Side-chain replacements in a minibinder against a DUF3764 domain-containing protein

The target was a DUF3764 domain-containing protein from Rhodobacterales.

Target sequence: MKTQVMTFNISNTFEEWVESFDSHRELQAAAGMMPLFRGPHEDDPQKVCVVIQVEDDAKLAAFMAENEASILESGHLLHTTESNTYL

Starting binder sequence: SLSLEEGAELFARARDIMKRMLAAGASAEEIAEALSEMEYFEEAYRALRGYPGFMPVYAPIFAVLDREYERRRRERGLQ

Predicted structure:
């Protein structure tokens, strides 16, 4: 079990992005992923932080690949993503 | 430097090159060569390298790209 802290920019409003993110809850659970936190930066609502527990890093990456179209449609600007993994 | 829109377009082009060439059976070296010829290669490389969605399956490509990126930075640093 690992914890990933991800930050990225979004092109939609936070409200639009979070609706899309939350709609993936069951898919995330099926992939062995459990979000612990999602929220905007206090000074920049277009910058988002997600903290997510993952059973396996490969499952997170597969989830992102399989759901790439919906992740992009949510406004997640993939090229801005930074991730750090904690045990 | 590139705007957020320009960076996103650059990332998408680089990502599509990797996916398309890998699906066509190209070697990691062939794919890295194609990427290294892009205008704004270093920006594309940093964006690709920083995205966790590019999992171990792309690792051989990044092994080649890491060497090319470092070579270019060293050449620039000698100026």
């Amino acid at each position: 079990m690992k914890t990933q802290v991800m930050t990225f920019n979004i092109s939609n409003t936070f409200e639009e992005w979070v609706e899309s993110f939350d709609s993936h809850r069951e898919l995330q659970a099926a992939a062995g992923m459990m979000p612990l936190f999602r929220g905007p930066h206090e000074d920049d609502p277009q910058k988002v932080c997600v903290v997510i527990q993952v059973e396996d890093d490969a499952k997170l990456a597969a989830f992102m690949a399989e759901n790439e179209a919906s992740i992009l449609e949510s406004g997640h600007l993939l090229h801005t993503t930074e991730s750090n993994t904690y045990l | 430097s590139l705007s957020l829109e320009e960076g996103a377009e650059l990332f998408a082009r680089a990502r599509d090159i990797m996916k398309r060439m890998l699906a066509a059976g190209a070697s990691a070296e062939e794919i890295a060569e194609a990427l290294s010829e892009m205008e704004y290669f270093e920006e594309a490389y940093r964006a690709l390298r920083g995205y966790p969605g590019f999992m171990p399956v792309y690792a051989p490509i990044f092994a080649v790209l890491d060497r090319e990126y470092e070579r270019r930075r060293r050449e620039r640093g000698l100026q």

All structures and binding effects here are model predictions, and experiments might show something different.

The first mutant, Y51R, was predicted to weaken binding. Y51, in a loop of the binder, had rested against the target's M64, L78 and T81, whereas the arginine mutant could not be placed reliably on the target. A flexible, charged side chain was probably a poor substitute for an aromatic ring on this largely nonpolar patch.

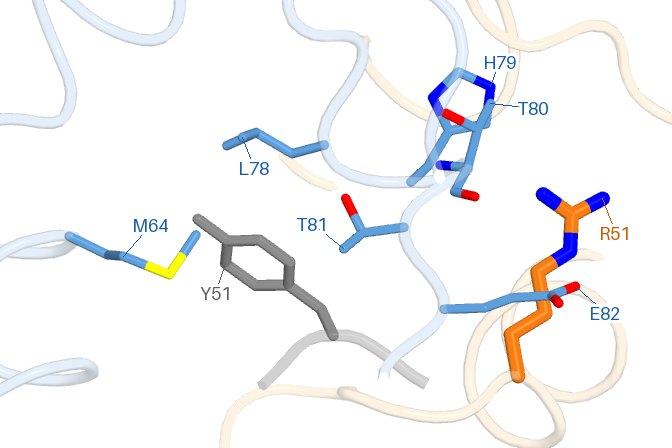
Y51R laid onto the earlier pose near the target's M64, L78 and T81, with the old side chain gray, the new one orange and target residues blue. Throughout, dashed lines are the polar contacts of just the one model drawn; the text follows the consensus of the predictions, so the two can differ.

For the R15E mutant, predicted binding deteriorated. R15, on the binder's first helix, had formed a salt bridge with the target's E68, and with glutamate there the binding geometry became uncertain. The replacement presumably removed an attraction and set two negative charges facing each other.

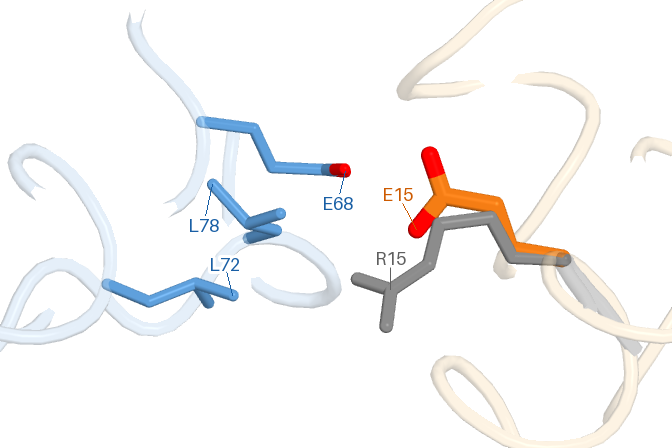
R15E laid onto the earlier pose, with the target's E68, L72 and L78.

When F11W was tried, binding dropped, according to the model. F11, also on the first helix, had lain against the target's L78 and H79. Tryptophan gave no dependable complex, which suggested that its larger double ring did not fit there.

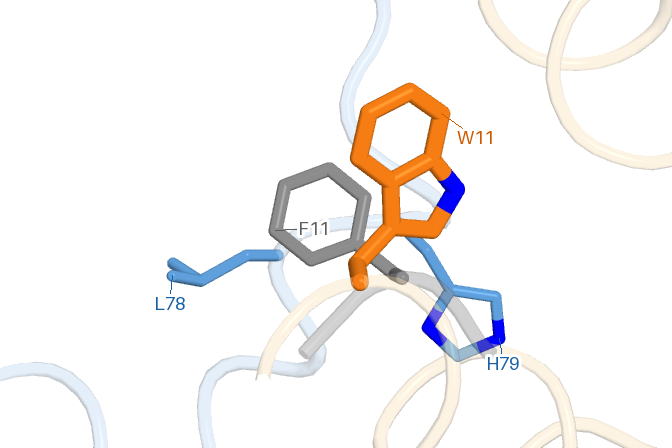
F11W laid onto the earlier pose, beside the target's L78 and H79.

Checked in silico, F11H looked like an upgrade. Histidine kept the contact with the target's H79 but gave up the one with L78. Elsewhere, the binder's F54 reached L78 and its P56 met the target's A61, while its K19 lost a salt bridge to E68 and its P52 left T81. A smaller, more polar ring may have suited the neighboring target histidine and let the binder settle differently. This mutant became the best design so far.

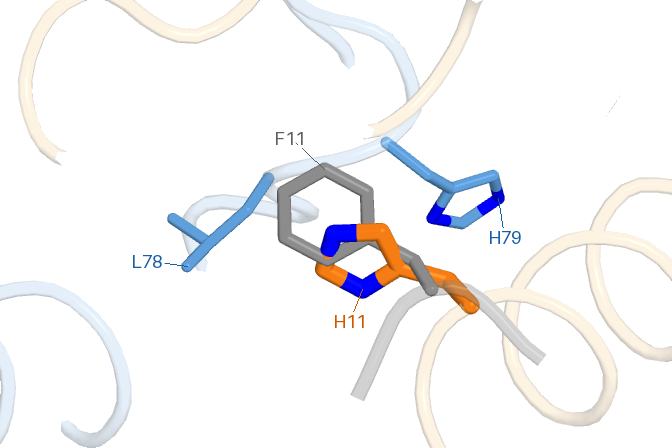
F11H beside the target's L78 and H79.

Under A8E, added to the F11H design, predicted affinity moved downward. A8, on the first helix, had made a backbone hydrogen bond to the target's H79. Glutamate kept it, touched L77, and added hydrogen bonds to H79 and the backbone of L78. The binder's K19 also regained its salt bridge. However, the binder's Y51, P52 and F54 lost their respective contacts with the target's T81, S83 and L78, so gains along the helix may have come at the loop's expense. The replacement was set aside.

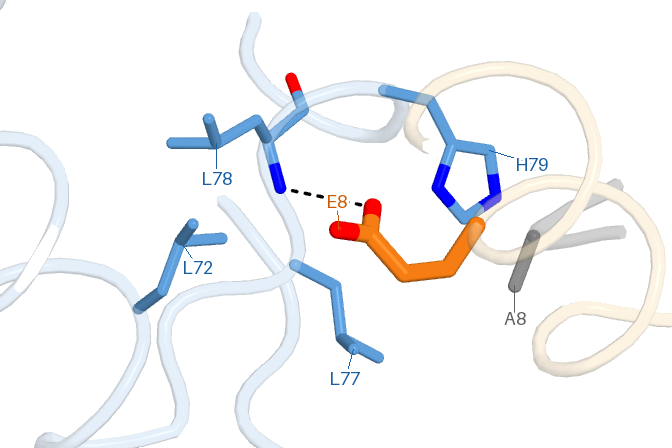
A8E with the target's L72, L77, L78 and H79.

What G7E did to modelled binding was weaken it greatly. G7, on the first helix, had only grazed the target's H79, and the mutant had no trustworthy placement. Glycine probably allowed a close approach that left no room for a long, charged side chain.

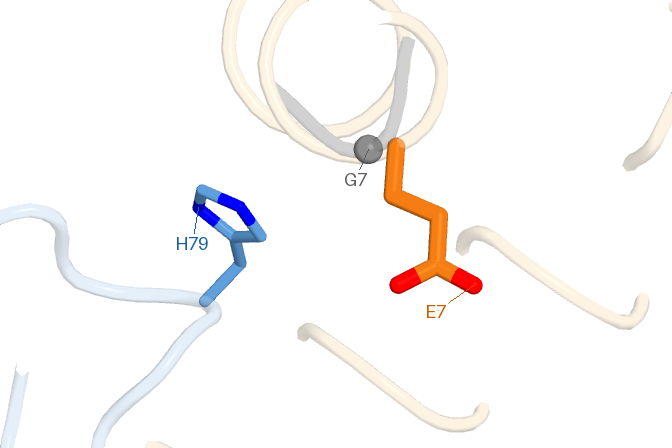
G7E next to the target's H79.

For the A47S mutant, binding was expected to deteriorate. A47, on the binder's third helix, had sat against the target's H79. Serine formed a hydrogen bond to that residue's backbone, and the binder's K19 again paired with E68, but its F54 came away from L78. The new bond may not have repaid the cost of taking a hydroxyl group out of water.

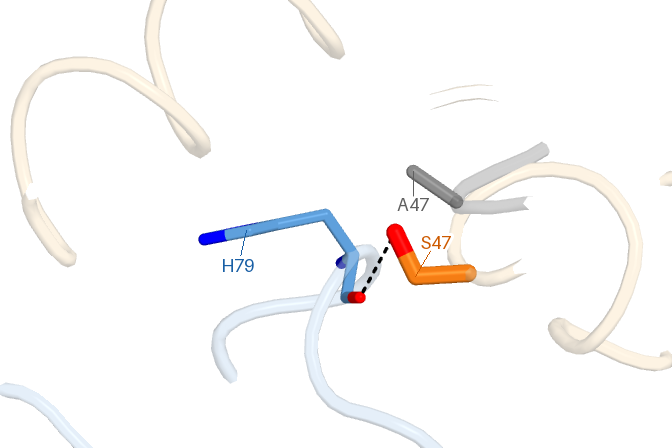
A47S next to the target's H79.

With A47P, binding dropped steeply in the model. The alanine's contact with the target's H79 gave way to an ill-defined complex. Proline lacks the amide hydrogen used in helical hydrogen bonding, so it may have distorted the third helix where it met the target.

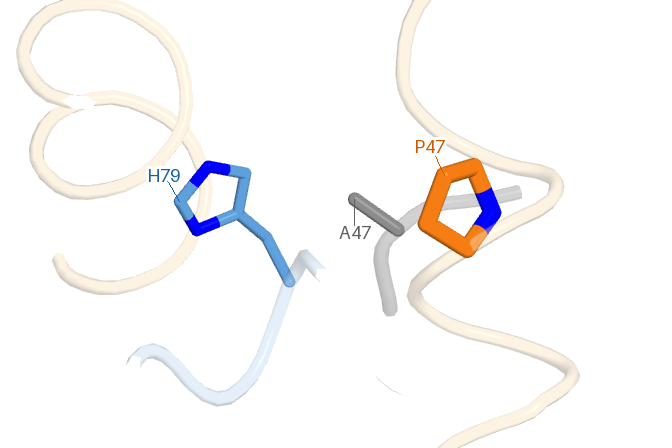
A47P next to the target's H79.

Checked in silico, Y51L looked like a severe downgrade. The model could not settle on an arrangement to replace the one in which tyrosine covered the target's M64, L78 and T81. Since both leucine and arginine fell short, neither nonpolar character nor length seemed sufficient, and the broad, flat ring probably mattered.

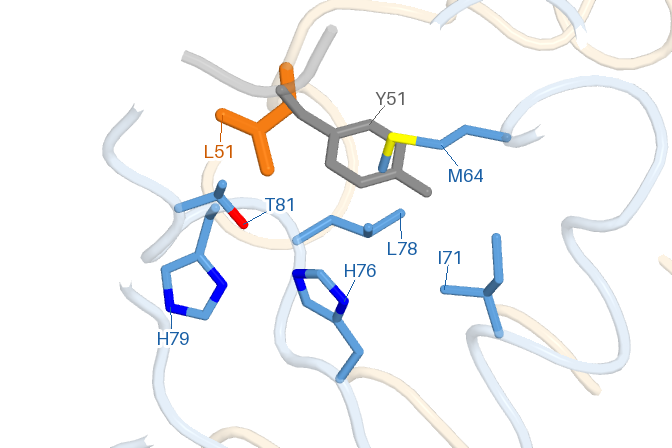
Y51L among the target's M64, I71, L78 and T81.

Under R15S, computed affinity moved downward. Serine was too short and lacked the charge to reproduce the salt bridge to the target's E68, and the binder's position became doubtful. Together with R15E, this suggested that the positive side chain itself was valuable, since a neutral one also did worse.

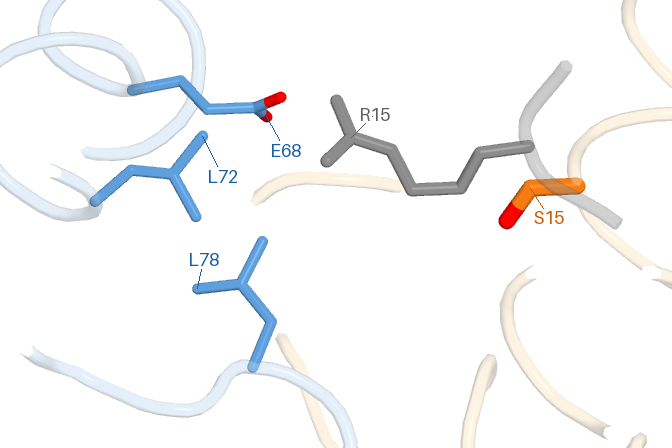
R15S with the target's E68, L72 and L78.

What G53M did to predicted binding was weaken it sharply. G53, in the binder's loop, had brushed the target's A61, M64 and A65, and no convincing complex emerged with methionine. Although that surface was nonpolar, the loop probably lay too close to accept a large side chain, or needed a backbone conformation that favors glycine.

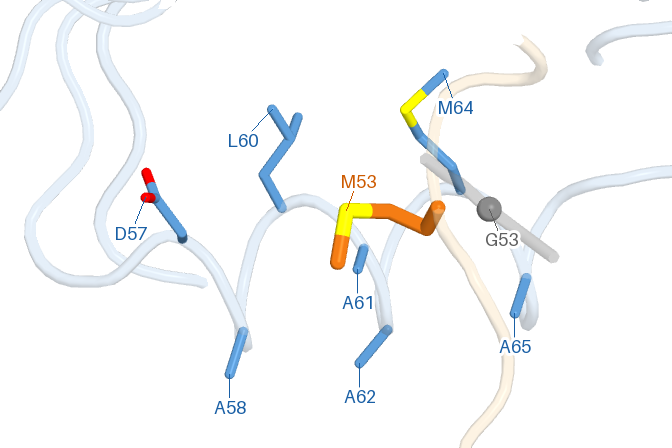
G53M laid onto the earlier pose, against the target's A61, M64 and A65.

For the A47R mutant, modelled binding deteriorated badly. Where alanine had fitted against the target's H79, arginine left the docking unresolved, probably through its bulk and charge. The results with serine, proline and arginine all pointed to a small, nonpolar, helix-friendly residue at this position.

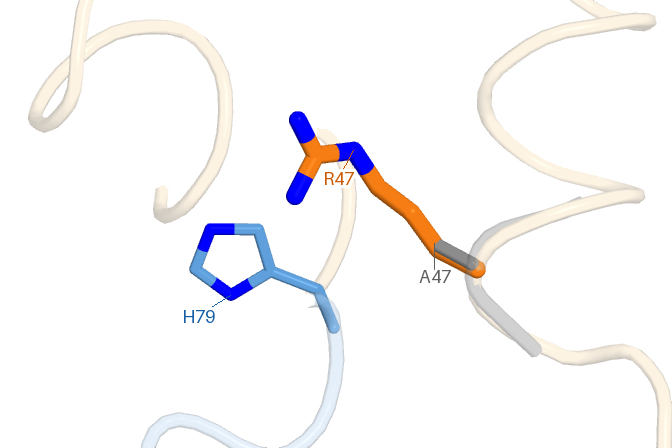
A47R laid onto the earlier pose, next to the target's H79.

When L4S was tried, the model indicated a drop in binding. L4, near the start of the first helix, had hydrogen-bonded through its backbone to the target's H79, and the serine mutant could not be positioned with confidence. Serine has the same backbone groups, so that bond alone did not explain the result. Leucine's nonpolar bulk may have steadied this end of the helix.

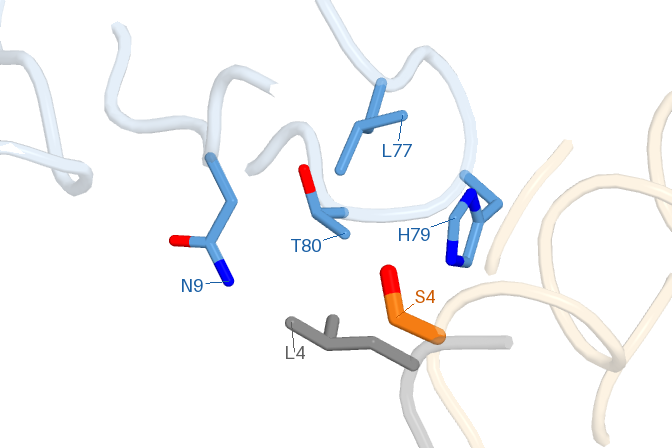
L4S near the target's N9, L77, H79 and T80.

Checked in silico, F54R looked like an improvement. F54, in the binder's loop, had leaned on the target's L78, while arginine made no lasting contact with the target and the binder shifted. The binder's H11 gained a hydrogen bond to the backbone of H79, and its Y51 met A65 and hydrogen-bonded to E68. In exchange, Y51 left the target's T81, and the binder's P52 left M64 and S83. The benefit therefore seemed indirect, arising from the new seating. Carrying both F11H and F54R, this mutant became the best design so far.

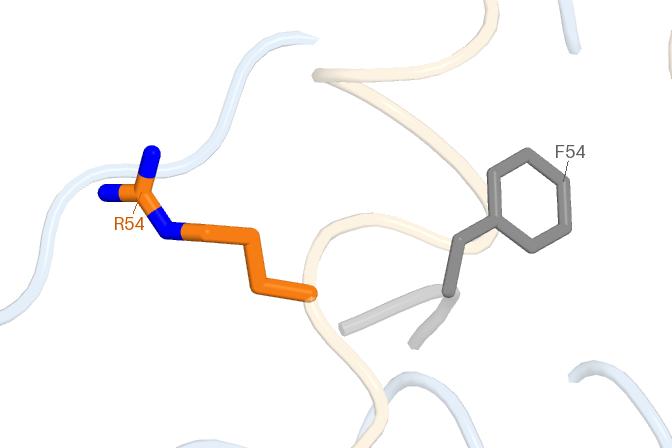
F54R, with the old binder laid onto the new pose and no target residue close enough to be drawn.

Under L4K, predicted affinity fell a long way. Leucine had still made its backbone hydrogen bond to the target's H79, but lysine yielded no credible bound structure. As with serine, a polar side chain seemed unable to take over leucine's role, even though this one was long.

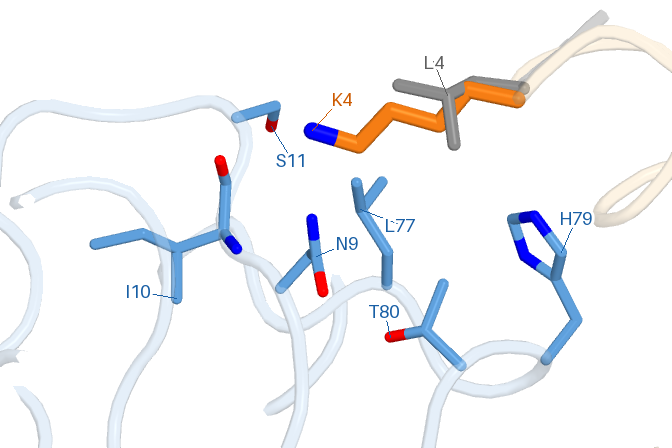
L4K laid onto the earlier pose, near the target's N9, L77, H79 and T80.

What H11L did to computed binding was weaken it severely. In the shifted pose, the binder's H11 had touched the target's L78 and H79 and hydrogen-bonded to the backbone of H79. Leucine's side chain could not make that bond, and the predicted complex became unreliable. Taken with phenylalanine and tryptophan, this suggested a preference for a compact, flat ring, ideally one able to hydrogen-bond.

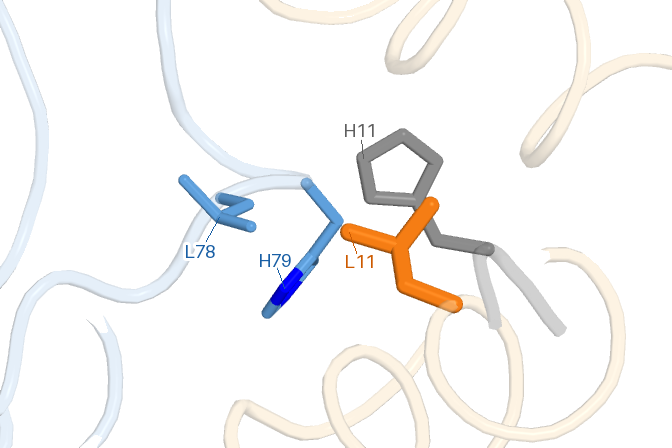
H11L beside the target's L78 and H79.

For the A8E mutant, now built on the design with F11H and F54R, predicted binding improved. Alanine had simply rested against the target's H79. Glutamate lay along L77 and H79 and hydrogen-bonded to the backbones of L78 and H79, with further bonds to H79 from both its side chain and its backbone. The binder's L4 traded its hydrogen bond to H79 for packing, and its P56 left the target's A58. This time Y51 kept its contacts. The earlier and later A8E mutants differed only by F54R, so the shifted pose probably let glutamate engage with less disturbance to the loop. The replacement was kept.

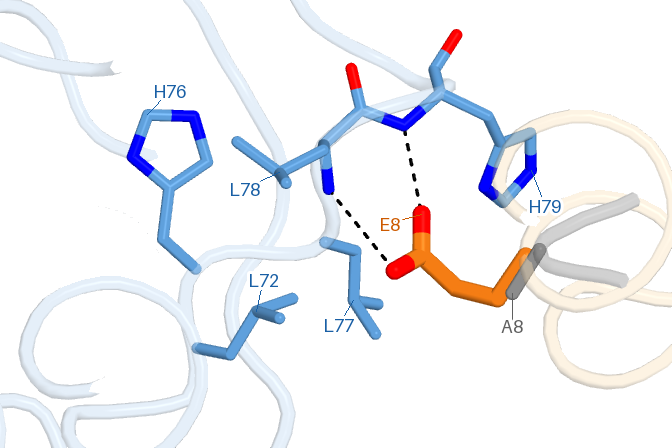
A8E in the F54R background, with the target's H76, L77, L78 and H79.

The best design overall thus combined A8E, F11H and F54R. It was predicted to bind far better than the starting design, and its interface was modelled with confidence.

Final binder sequence: SLSLEEGEELHARARDIMKRMLAAGASAEEIAEALSEMEYFEEAYRALRGYPGRMPVYAPIFAVLDREYERRRRERGLQ

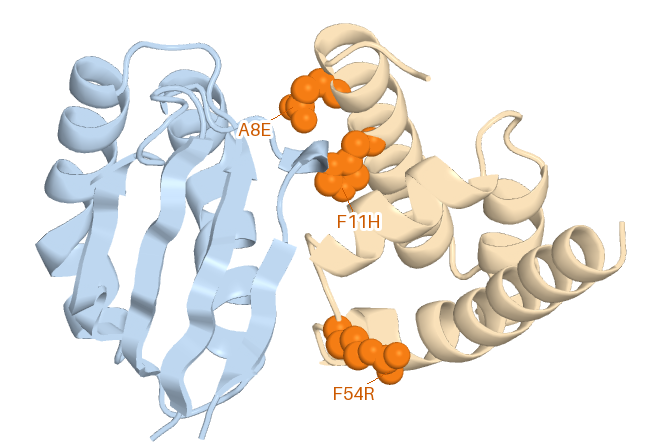
The final complex, with the target pale blue, the binder pale orange and the side chains that differ from the start as orange spheres.

The predictions favored a binder that surrounded the target's L77, L78 and H79 with closely fitted side chains. These were a nonpolar leucine at binder position 4, a compact hydrogen-bonding histidine at 11, a small alanine at 47, and a glutamate at 8, which helped only once F54R was present. Along the target's neighboring helical surface, they favored a positive arginine at binder position 15 to pair with E68, and a tyrosine at 51 to cover M64, A65 and L78 while hydrogen-bonding to E68 and the backbone of A65. The binder's M55 rested on the target's A61 and A62, though it was never varied, and arginine was preferred to phenylalanine at 54 despite making no steady contact.

The predictions argued against large side chains in place of the binder's glycines at 7 and 53, polar residues at 4, and tryptophan or leucine at 11. They also disfavored removing the positive charge at 15 or the aromatic ring at 51, and putting polarity, bulk or proline at 47. Additional hydrogen bonds appeared worthwhile only when the rest of the interface could accommodate them.